Minibinder variants against endoribonuclease YbeY

A helical tyrosine, offering both an aromatic ring and a hydrogen-bonding hydroxyl, is the landmark of this site on endoribonuclease YbeY. The site continues across strands that mix hydrophobic side chains with glutamates, and out to a loop bearing arginines. All structures and binding outcomes here are computed, and none has been checked by experiment.

Target sequence: MRISVEVINRQRKIRVASKKVISRIKKIVSFLYETKDKKLSKITVKNPAFLLISVIFVGDQKMKELNSKYRGKNSVTDILSFPYLENEPSGNLFLGEIIINPKKVFSQAKQYNKTFWQELDRILAHGILHLLGYDHEVSDSEARKMRKLEQKILSNLKP

Starting binder sequence: MKKVTEEHARRALARLDAFQGKNGIPFTYKIPRNPLDVEIFAESPARADIMTLRYQDYLDEVLAE

Backbone model:
């Protein structure tokens, strides 16, 4: 199975190296695939030729607009995830889109005394898990399961 | 400066179609009198908004050629 990542940048406040983002996402998905993550294994049972993830970086205004429209919150957030839950007849698997505000990620990294890339890695892992159907708001059990998995991903992702 | 034409819009939409159609993601569109205001119709409003962001990026690339 090949992992395809498409990156689009619609903001100019924070420089984000697209090739590095692609590399990080491929490592996260490869880890989940190699460790036979339950949700990923379920959607890859037919051995798709390609797994596609789309990432779009946006600024504060667009993120606030999307967050208001689709989450009912009048605030800027760091990430929104839009899963695409249908398999393609062509044997390709499209997980969906991750919309990220890198300016928000930058400010969060500073607040948490982390580098931008440390915080972005956490945000990417979180977003990918949401595309797979993990949801920390469903139950405390799901939240704990998701947090543990994020920690395992991040431990494997370091340099 | 930059004059967005229907030809620019169709080139950007062709790139969007290559990405979305190749991955089996259906959409349609309408090109109004002002090509900056291309309307995209998809399976959901969220899908359409996301495709619009991708279209806009492709349009910028077309205009920069």

The 65-residue binder makes most of its contacts through its second helix, which runs from target Tyr70 and Phe82 past Ile56 to Ile8 and Arg10. Its first helix reaches target Glu6 and Leu52, and its loop residues meet target Tyr84 and Phe94. Each trial mutates the running best binder, initially this starting design, and is compared with it.

Trial 1 is p.Ile25Arg/p.Asp49His. Binder Ile25, in a loop, rests against target Tyr84 and Phe94, while Asp49, in the second helix, forms a salt bridge with target Lys69 and a hydrogen bond with Tyr70. Versus the running best, the variant is predicted to bind far worse. It cannot be placed reliably on the target. Losing a hydrophobic contact, a charge pair or both could be responsible.

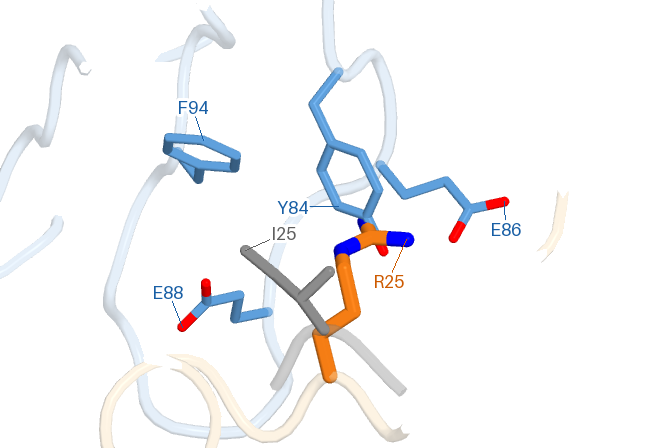
Close-up of p.Ile25Arg laid onto the earlier design's pose, with the old side chain gray, the new one orange and target Tyr84, Glu86, Glu88 and Phe94 blue. These views use one predicted model apiece and draw its polar contacts as dashes; a bond that most other predictions lack is treated as absent in the text.

Trial 2, p.Ala46Leu, enlarges a residue early in the second helix that touches target Tyr70 and Phe82 and hydrogen-bonds to Tyr70 through its backbone. This variant's predicted binding is on par with that of the running best, which stays. Leucine keeps the same partners. Elsewhere, binder Arg54 gains a salt bridge to target Glu97 while some packing is lost, so the changes may offset each other.

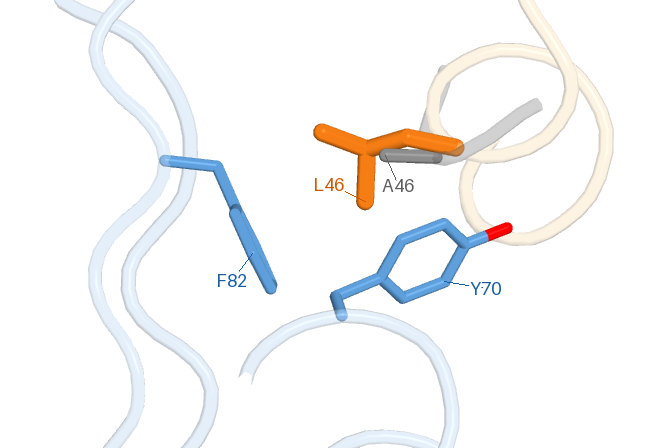
The p.Ala46Leu mutation beside target Tyr70 and Phe82.

Trial 3, p.Pro45Asp, replaces the neighboring proline, which lies against target Tyr70 and also bonds to it through the backbone. The mutation is computed to be neutral for binding, and the running best stands. Aspartate preserves both interactions, plausibly because a backbone bond depends little on the side chain.

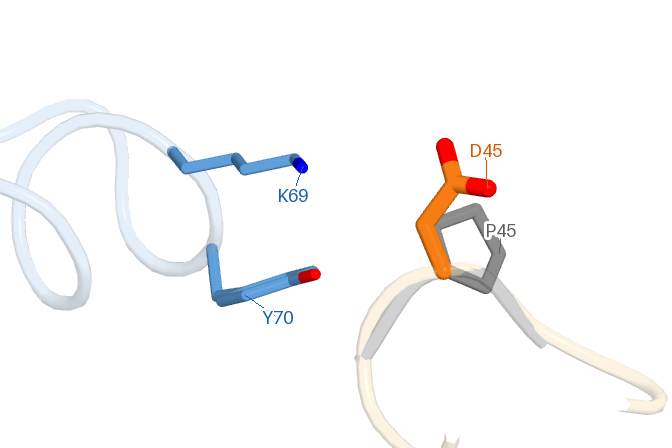
The p.Pro45Asp mutation with target Lys69 and Tyr70.

Trial 4 is p.Arg47Val/p.Ile50Lys, both in the second helix. Binder Arg47 pairs with target Glu97, and binder Ile50 sits against target Phe82 and Glu97. Compared with the running best, the pair is expected to bind far worse. No dependable bound structure emerges. Burying a lysine by an aromatic ring is probably costly, but removing the arginine may also matter.

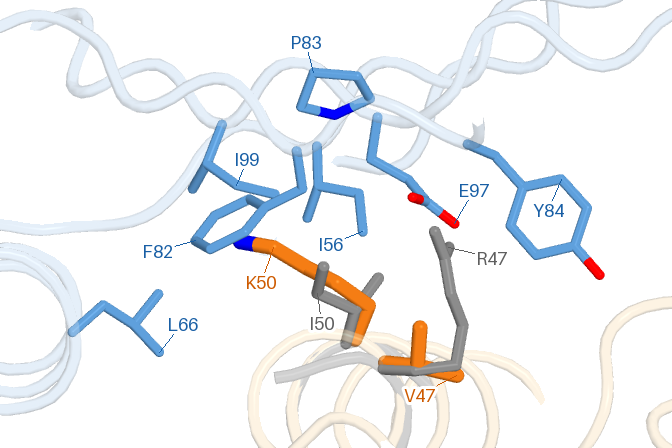
The p.Arg47Val/p.Ile50Lys variant laid onto the earlier design's pose, near target Ile56, Phe82, Tyr84 and Glu97.

Trial 5, p.Gln56Glu, puts a negative charge on a second-helix residue that only grazes target Arg10. Modelled binding for this variant matches that of the running best, so glutamine stays. The glutamate remains just as peripheral, which suggests that an opposite charge nearby adds little unless it is positioned to pair.

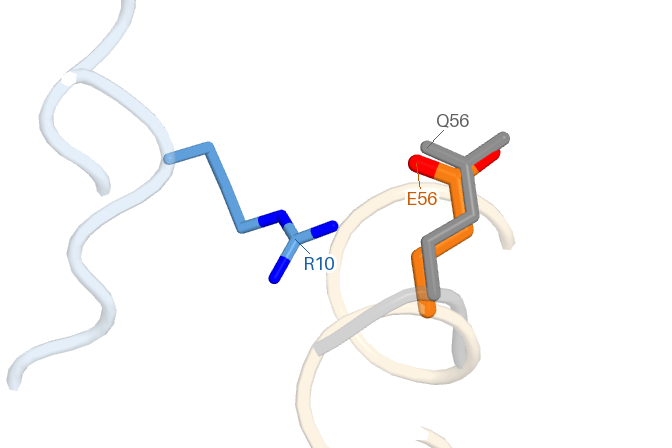
The p.Gln56Glu mutation and target Arg10.

Trial 6, p.Pro26Ile, changes a loop residue in marginal contact with target Tyr84. The mutation is predicted to be unfavorable for binding. Isoleucine touches Tyr84 just as lightly, so the contacts do not explain the result. Proline restricts the backbone and may help hold binder Ile25 in place.

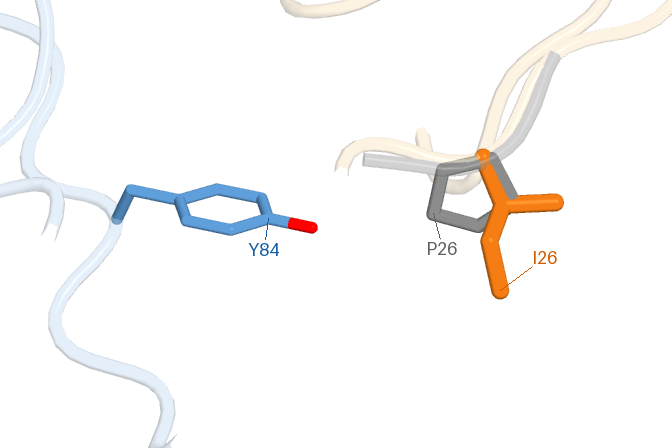
The p.Pro26Ile mutation and target Tyr84.

Trial 7 is p.Leu53Trp/p.Arg54Tyr, midway along the second helix. Binder Leu53 contacts target Ile56 and Lys62, while binder Arg54 lies on target Ile8 and hydrogen-bonds to target Ser54. Against the running best, the variant is computed to bind far worse. Its placement is uncertain. Two aromatic rings may be too bulky where the helix meets the strands, though neither is tested alone.

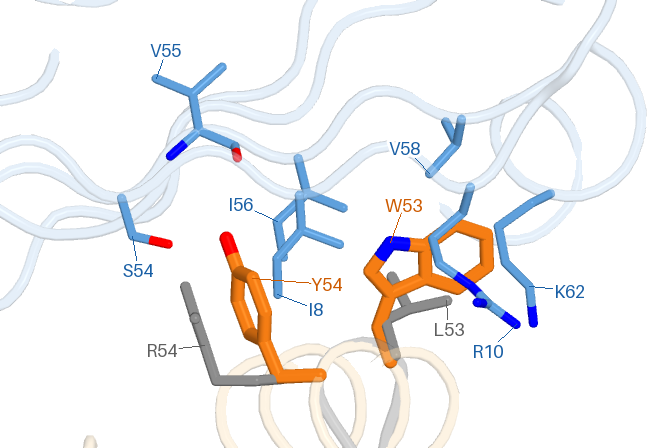
The p.Leu53Trp/p.Arg54Tyr variant laid onto the earlier design's pose, near target Ile8, Ser54, Ile56 and Lys62.

Trial 8 is p.Pro45Asp/p.Glu61Arg, at opposite ends of the second helix. Binder Pro45 contacts target Tyr70, whereas binder Glu61 has no consistent partner. Here predicted binding is stronger than that of the running best, and both mutations are carried forward. Asp45 keeps the proline's contacts, and Arg61 brushes target Val7 and Ile8. Binder Ile50 now reaches target Ile99, and target Glu97 switches its salt bridge from binder Arg47 to Arg54. Since p.Pro45Asp alone is neutral, Arg61 is the likelier cause, perhaps because a positive charge suits the strand carrying target Glu6.

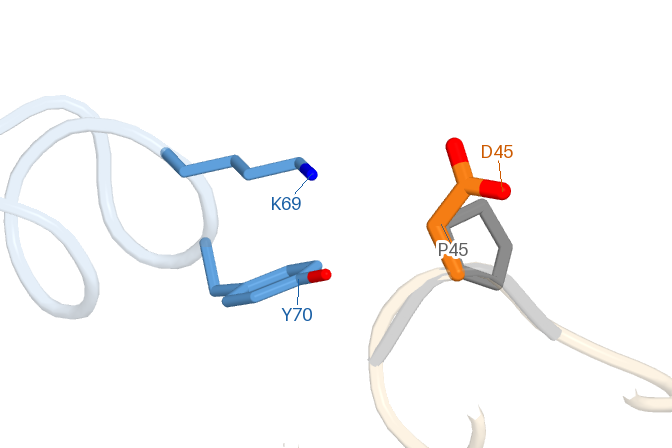
The p.Pro45Asp mutation beside target Lys69 and Tyr70.

Trial 9, p.Ile50Trp, enlarges the side chain nestled among target Phe82, Glu97 and Ile99. The mutation is modelled as strongly unfavorable for binding. No trustworthy pose is found, and the simplest inference is that this space cannot hold an indole ring.

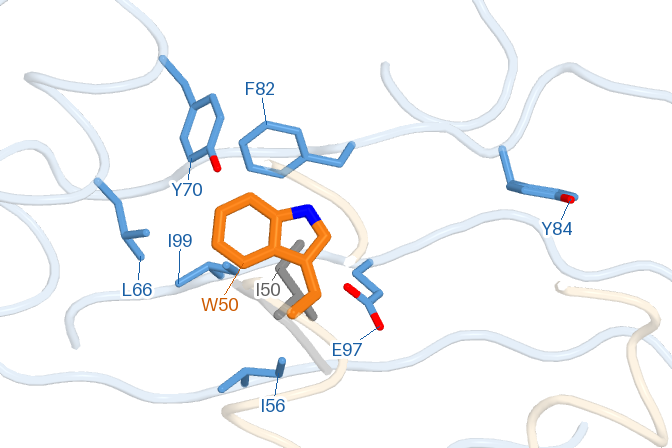
The p.Ile50Trp mutation among target residues including Phe82, Glu97 and Ile99.

Trial 10, p.Asp45Asn/p.Asp49Asn, turns two binder acids into amides. Both contact target Tyr70, and Asp49 also pairs with target Lys69. Versus the running best, the variant is predicted to bind far worse. It has no reliable bound arrangement. Because the shapes hardly change, lost charge is the likely reason. Position 45 does equally well with uncharged proline in trial 3, which points toward Asp49 without isolating it.

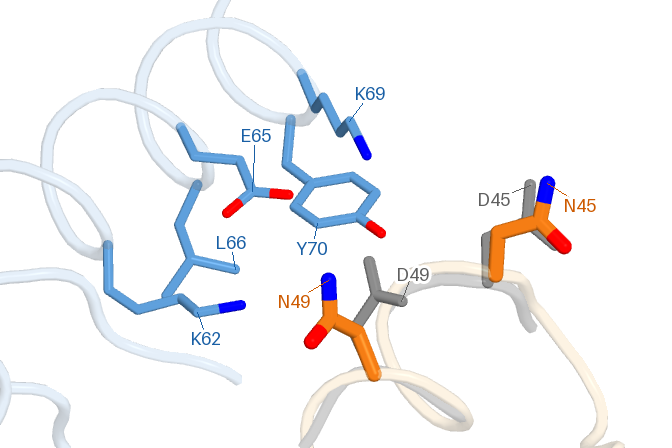
The p.Asp45Asn/p.Asp49Asn mutations with target Lys62, Glu65, Leu66, Lys69 and Tyr70.

Trial 11 is p.Asp57Glu/p.Asp60Pro, late in the second helix. Both aspartates form salt bridges with target Arg10, and Asp57 also leans on target Ile8. This variant's computed binding is far weaker than that of the running best. Glu57 retains those contacts, but Pro60 loses hold of the target, and binder Ile50 leaves target Ile99. Contacts gained by binder Glu43 and Arg47 apparently do not compensate. Proline is the natural suspect, since it removes a charge and tends to disrupt helices.

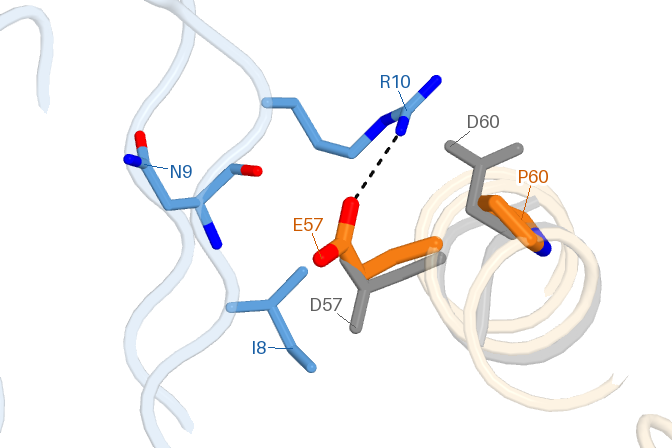
The p.Asp57Glu/p.Asp60Pro mutations with target Ile8, Asn9 and Arg10.

Trial 12, p.Ile50Leu, rearranges the branching of the residue facing target Phe82, Glu97 and Ile99. The mutation is predicted to be neutral for binding and is not kept. Leucine holds these partners and adds target Ile56. Set beside the tryptophan and lysine variants, this suggests that moderate size and hydrophobicity matter more than exact shape.

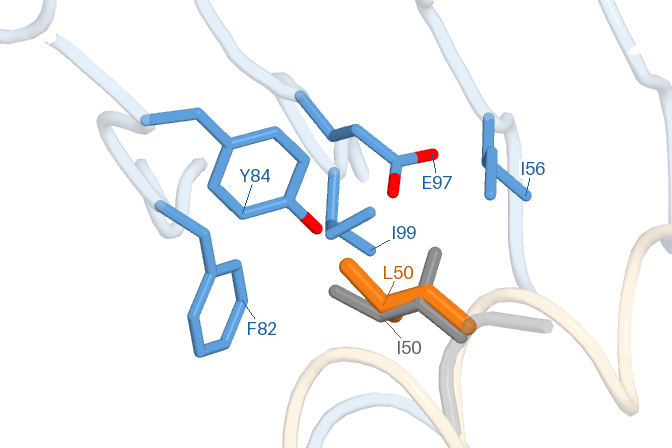
The p.Ile50Leu mutation with target Ile56, Phe82, Tyr84, Glu97 and Ile99.

Trial 13 is p.Asp57Glu alone, lengthening the acid that touches target Ile8 and pairs with Arg10. The variant is expected to bind as well as the running best, which is retained. Glu57 keeps the contacts, and binder Tyr58 gains a hydrogen bond to target Glu6. This tolerance implicates p.Asp60Pro in the large loss of trial 11.

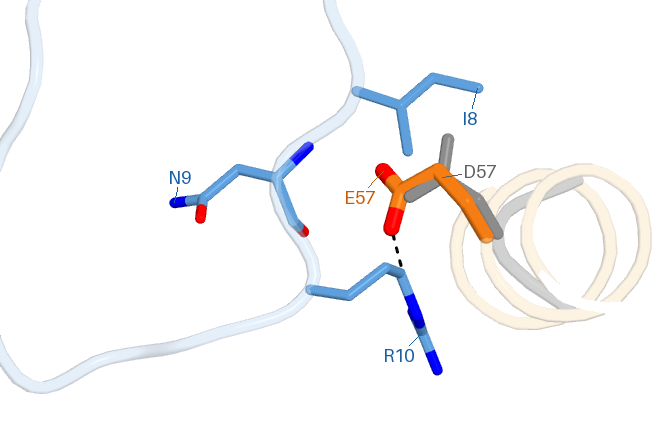
The p.Asp57Glu mutation beside target Ile8, Asn9 and Arg10.

Trial 14, p.Ile50Leu/p.Asp57Asn, alters the isoleucine facing target Phe82, Glu97 and Ile99 and the aspartate facing target Ile8 and Arg10. Its modelled binding is level with that of the running best, and neither mutation is adopted. Leu50 again adds target Ile56, while Asn57 touches only target Ile8. The salt bridge from position 57 seems dispensable, possibly because binder Asp60 also serves target Arg10.

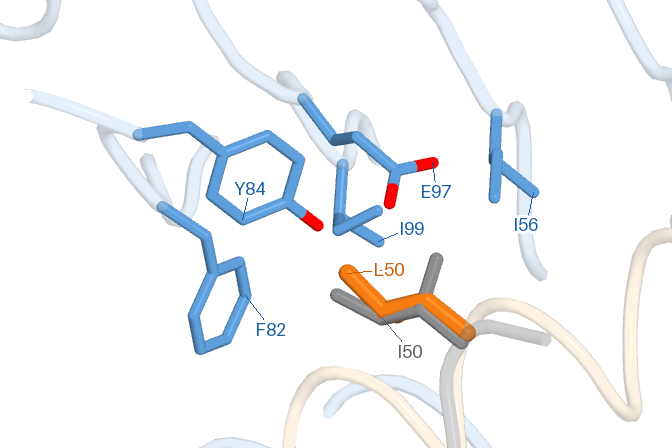
The p.Ile50Leu mutation among target Ile56, Phe82, Tyr84, Glu97 and Ile99.

Trial 15 is p.Ala46Leu/p.Arg54Val. Binder Ala46 contacts target Tyr70 and Phe82. Binder Arg54 at this stage bridges target Glu6 and Glu97, besides contacting target Ile8 and Ser54. The combination is predicted to be favorable for binding and becomes the running best. Leu46 keeps the alanine's partners, and Val54 retains only target Ile8. Binder Arg47 regains target Glu97, binder Glu43 bonds to target Tyr84 and binder Leu53 reaches target Arg10, while binder Phe19 loses target Leu52 and Phe94. A compact valine may let the helix seat better. However, p.Ala46Leu is tested alone only in the starting design, so a joint effect remains possible.

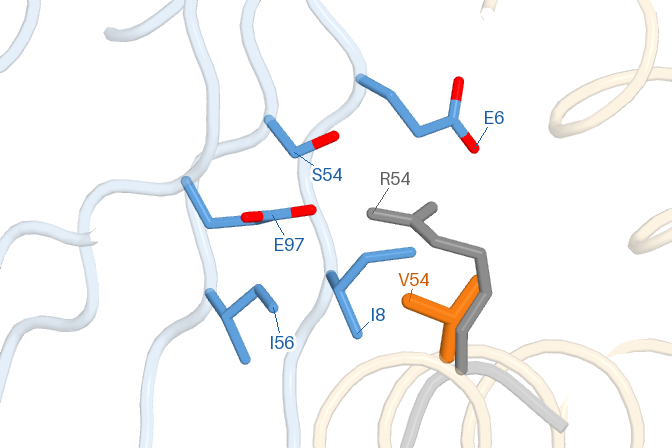
The p.Arg54Val mutation with target Glu6, Ile8, Ser54, Ile56 and Glu97.

Trial 16 is p.Asp57Glu/p.Arg61Glu. Binder Asp57 now touches target Ile8 and bonds to the backbone of Asn9, while binder Arg61 pairs with target Glu6 and bonds to the backbone of Val7. Relative to the running best, the variant is computed to bind worse. Glu57 forms salt bridges with target Arg10 and Arg12, but Glu61 finds no lasting partner, and binder Gln56 loses target Arg10. Together with trials 8 and 13, this suggests that the charge reversal at position 61 is the main cost.

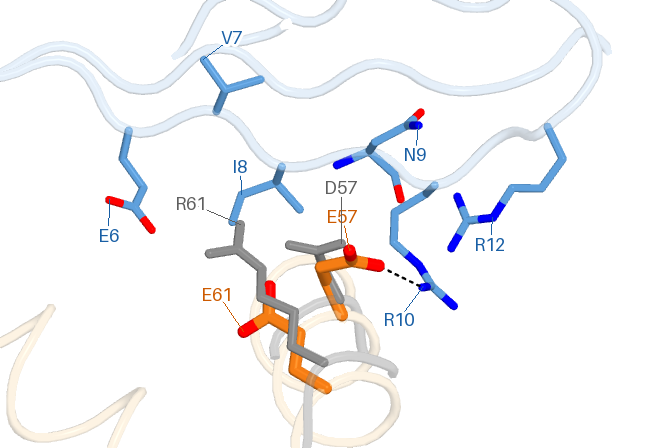
The p.Asp57Glu/p.Arg61Glu mutations near target Glu6, Val7, Asn9, Arg10 and Arg12.

Trial 17, p.Phe19Arg, replaces a first-helix ring that now rests only on target Glu6. This variant's predicted binding is stronger than that of the running best, and the mutation is kept. Arg19 forms salt bridges with target Glu6 and Glu97 and a hydrogen bond with target Ser54, and binder Lys22 gains a backbone bond to target Ser90. Arginine probably suits this acidic patch better than phenylalanine, taking over the polar partners that binder Arg54 held earlier.

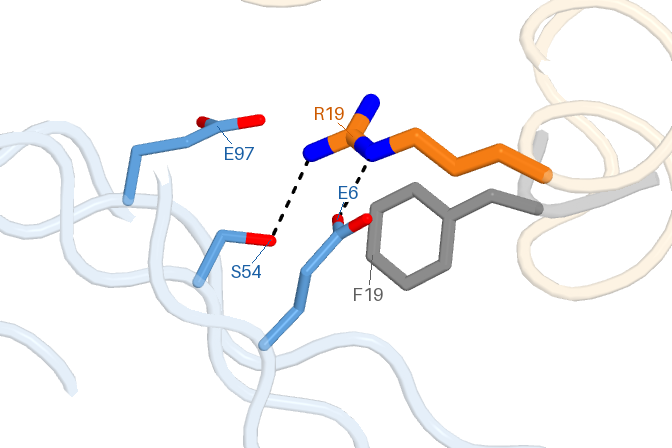
The p.Phe19Arg mutation with target Glu6, Ser54 and Glu97.

The best design overall is p.Phe19Arg/p.Pro45Asp/p.Ala46Leu/p.Arg54Val/p.Glu61Arg. It is predicted to bind far better than the starting design, and its interface is modelled with confidence.

Final binder sequence: MKKVTEEHARRALARLDARQGKNGIPFTYKIPRNPLDVEIFAESDLRADIMTLVYQDYLDRVLAE

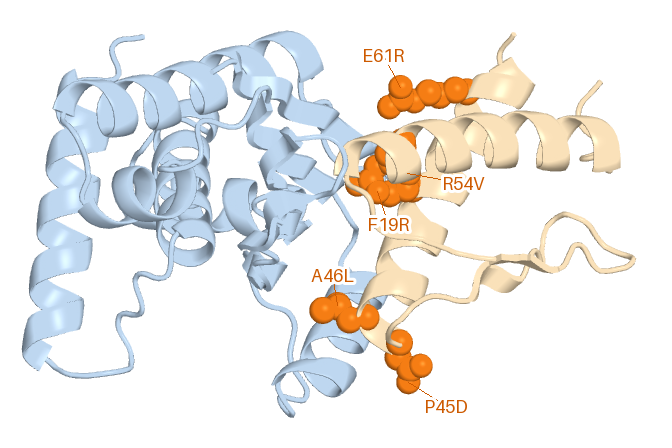
The whole final complex, with the target pale blue, the binder pale orange and side chains that differ from the start as orange spheres.

The predictions favor a helix with a moderately sized aliphatic center: isoleucine or leucine at binder position 50 near target Phe82 and Glu97, leucine at 53 against target Ile56, and valine at 54 on target Ile8. Around it they favor complementary charges, with binder Asp49 at target Lys69 and Tyr70, binder Asp60 at target Arg10, and binder arginines at 19, 47 and 61 toward the strands bearing target Glu6 and Glu97. In the binder loop, Ile25 covers target Tyr84 and Phe94, and proline is preferred to isoleucine at 26. The evidence for positions 25, 47, 49, 53, 54, 60 and 61 comes from paired mutations and is less direct.

Binder positions 45 and 46, which bond to target Tyr70 through the backbone, allow some variation, as do 56 and 57. The predictions disfavor tryptophan at 50 and, with less certainty about the individual residue responsible, lysine at 50, arginine at 25, paired aromatics at 53 and 54, loss of the acid at 49, proline at 60 and an acid at 61.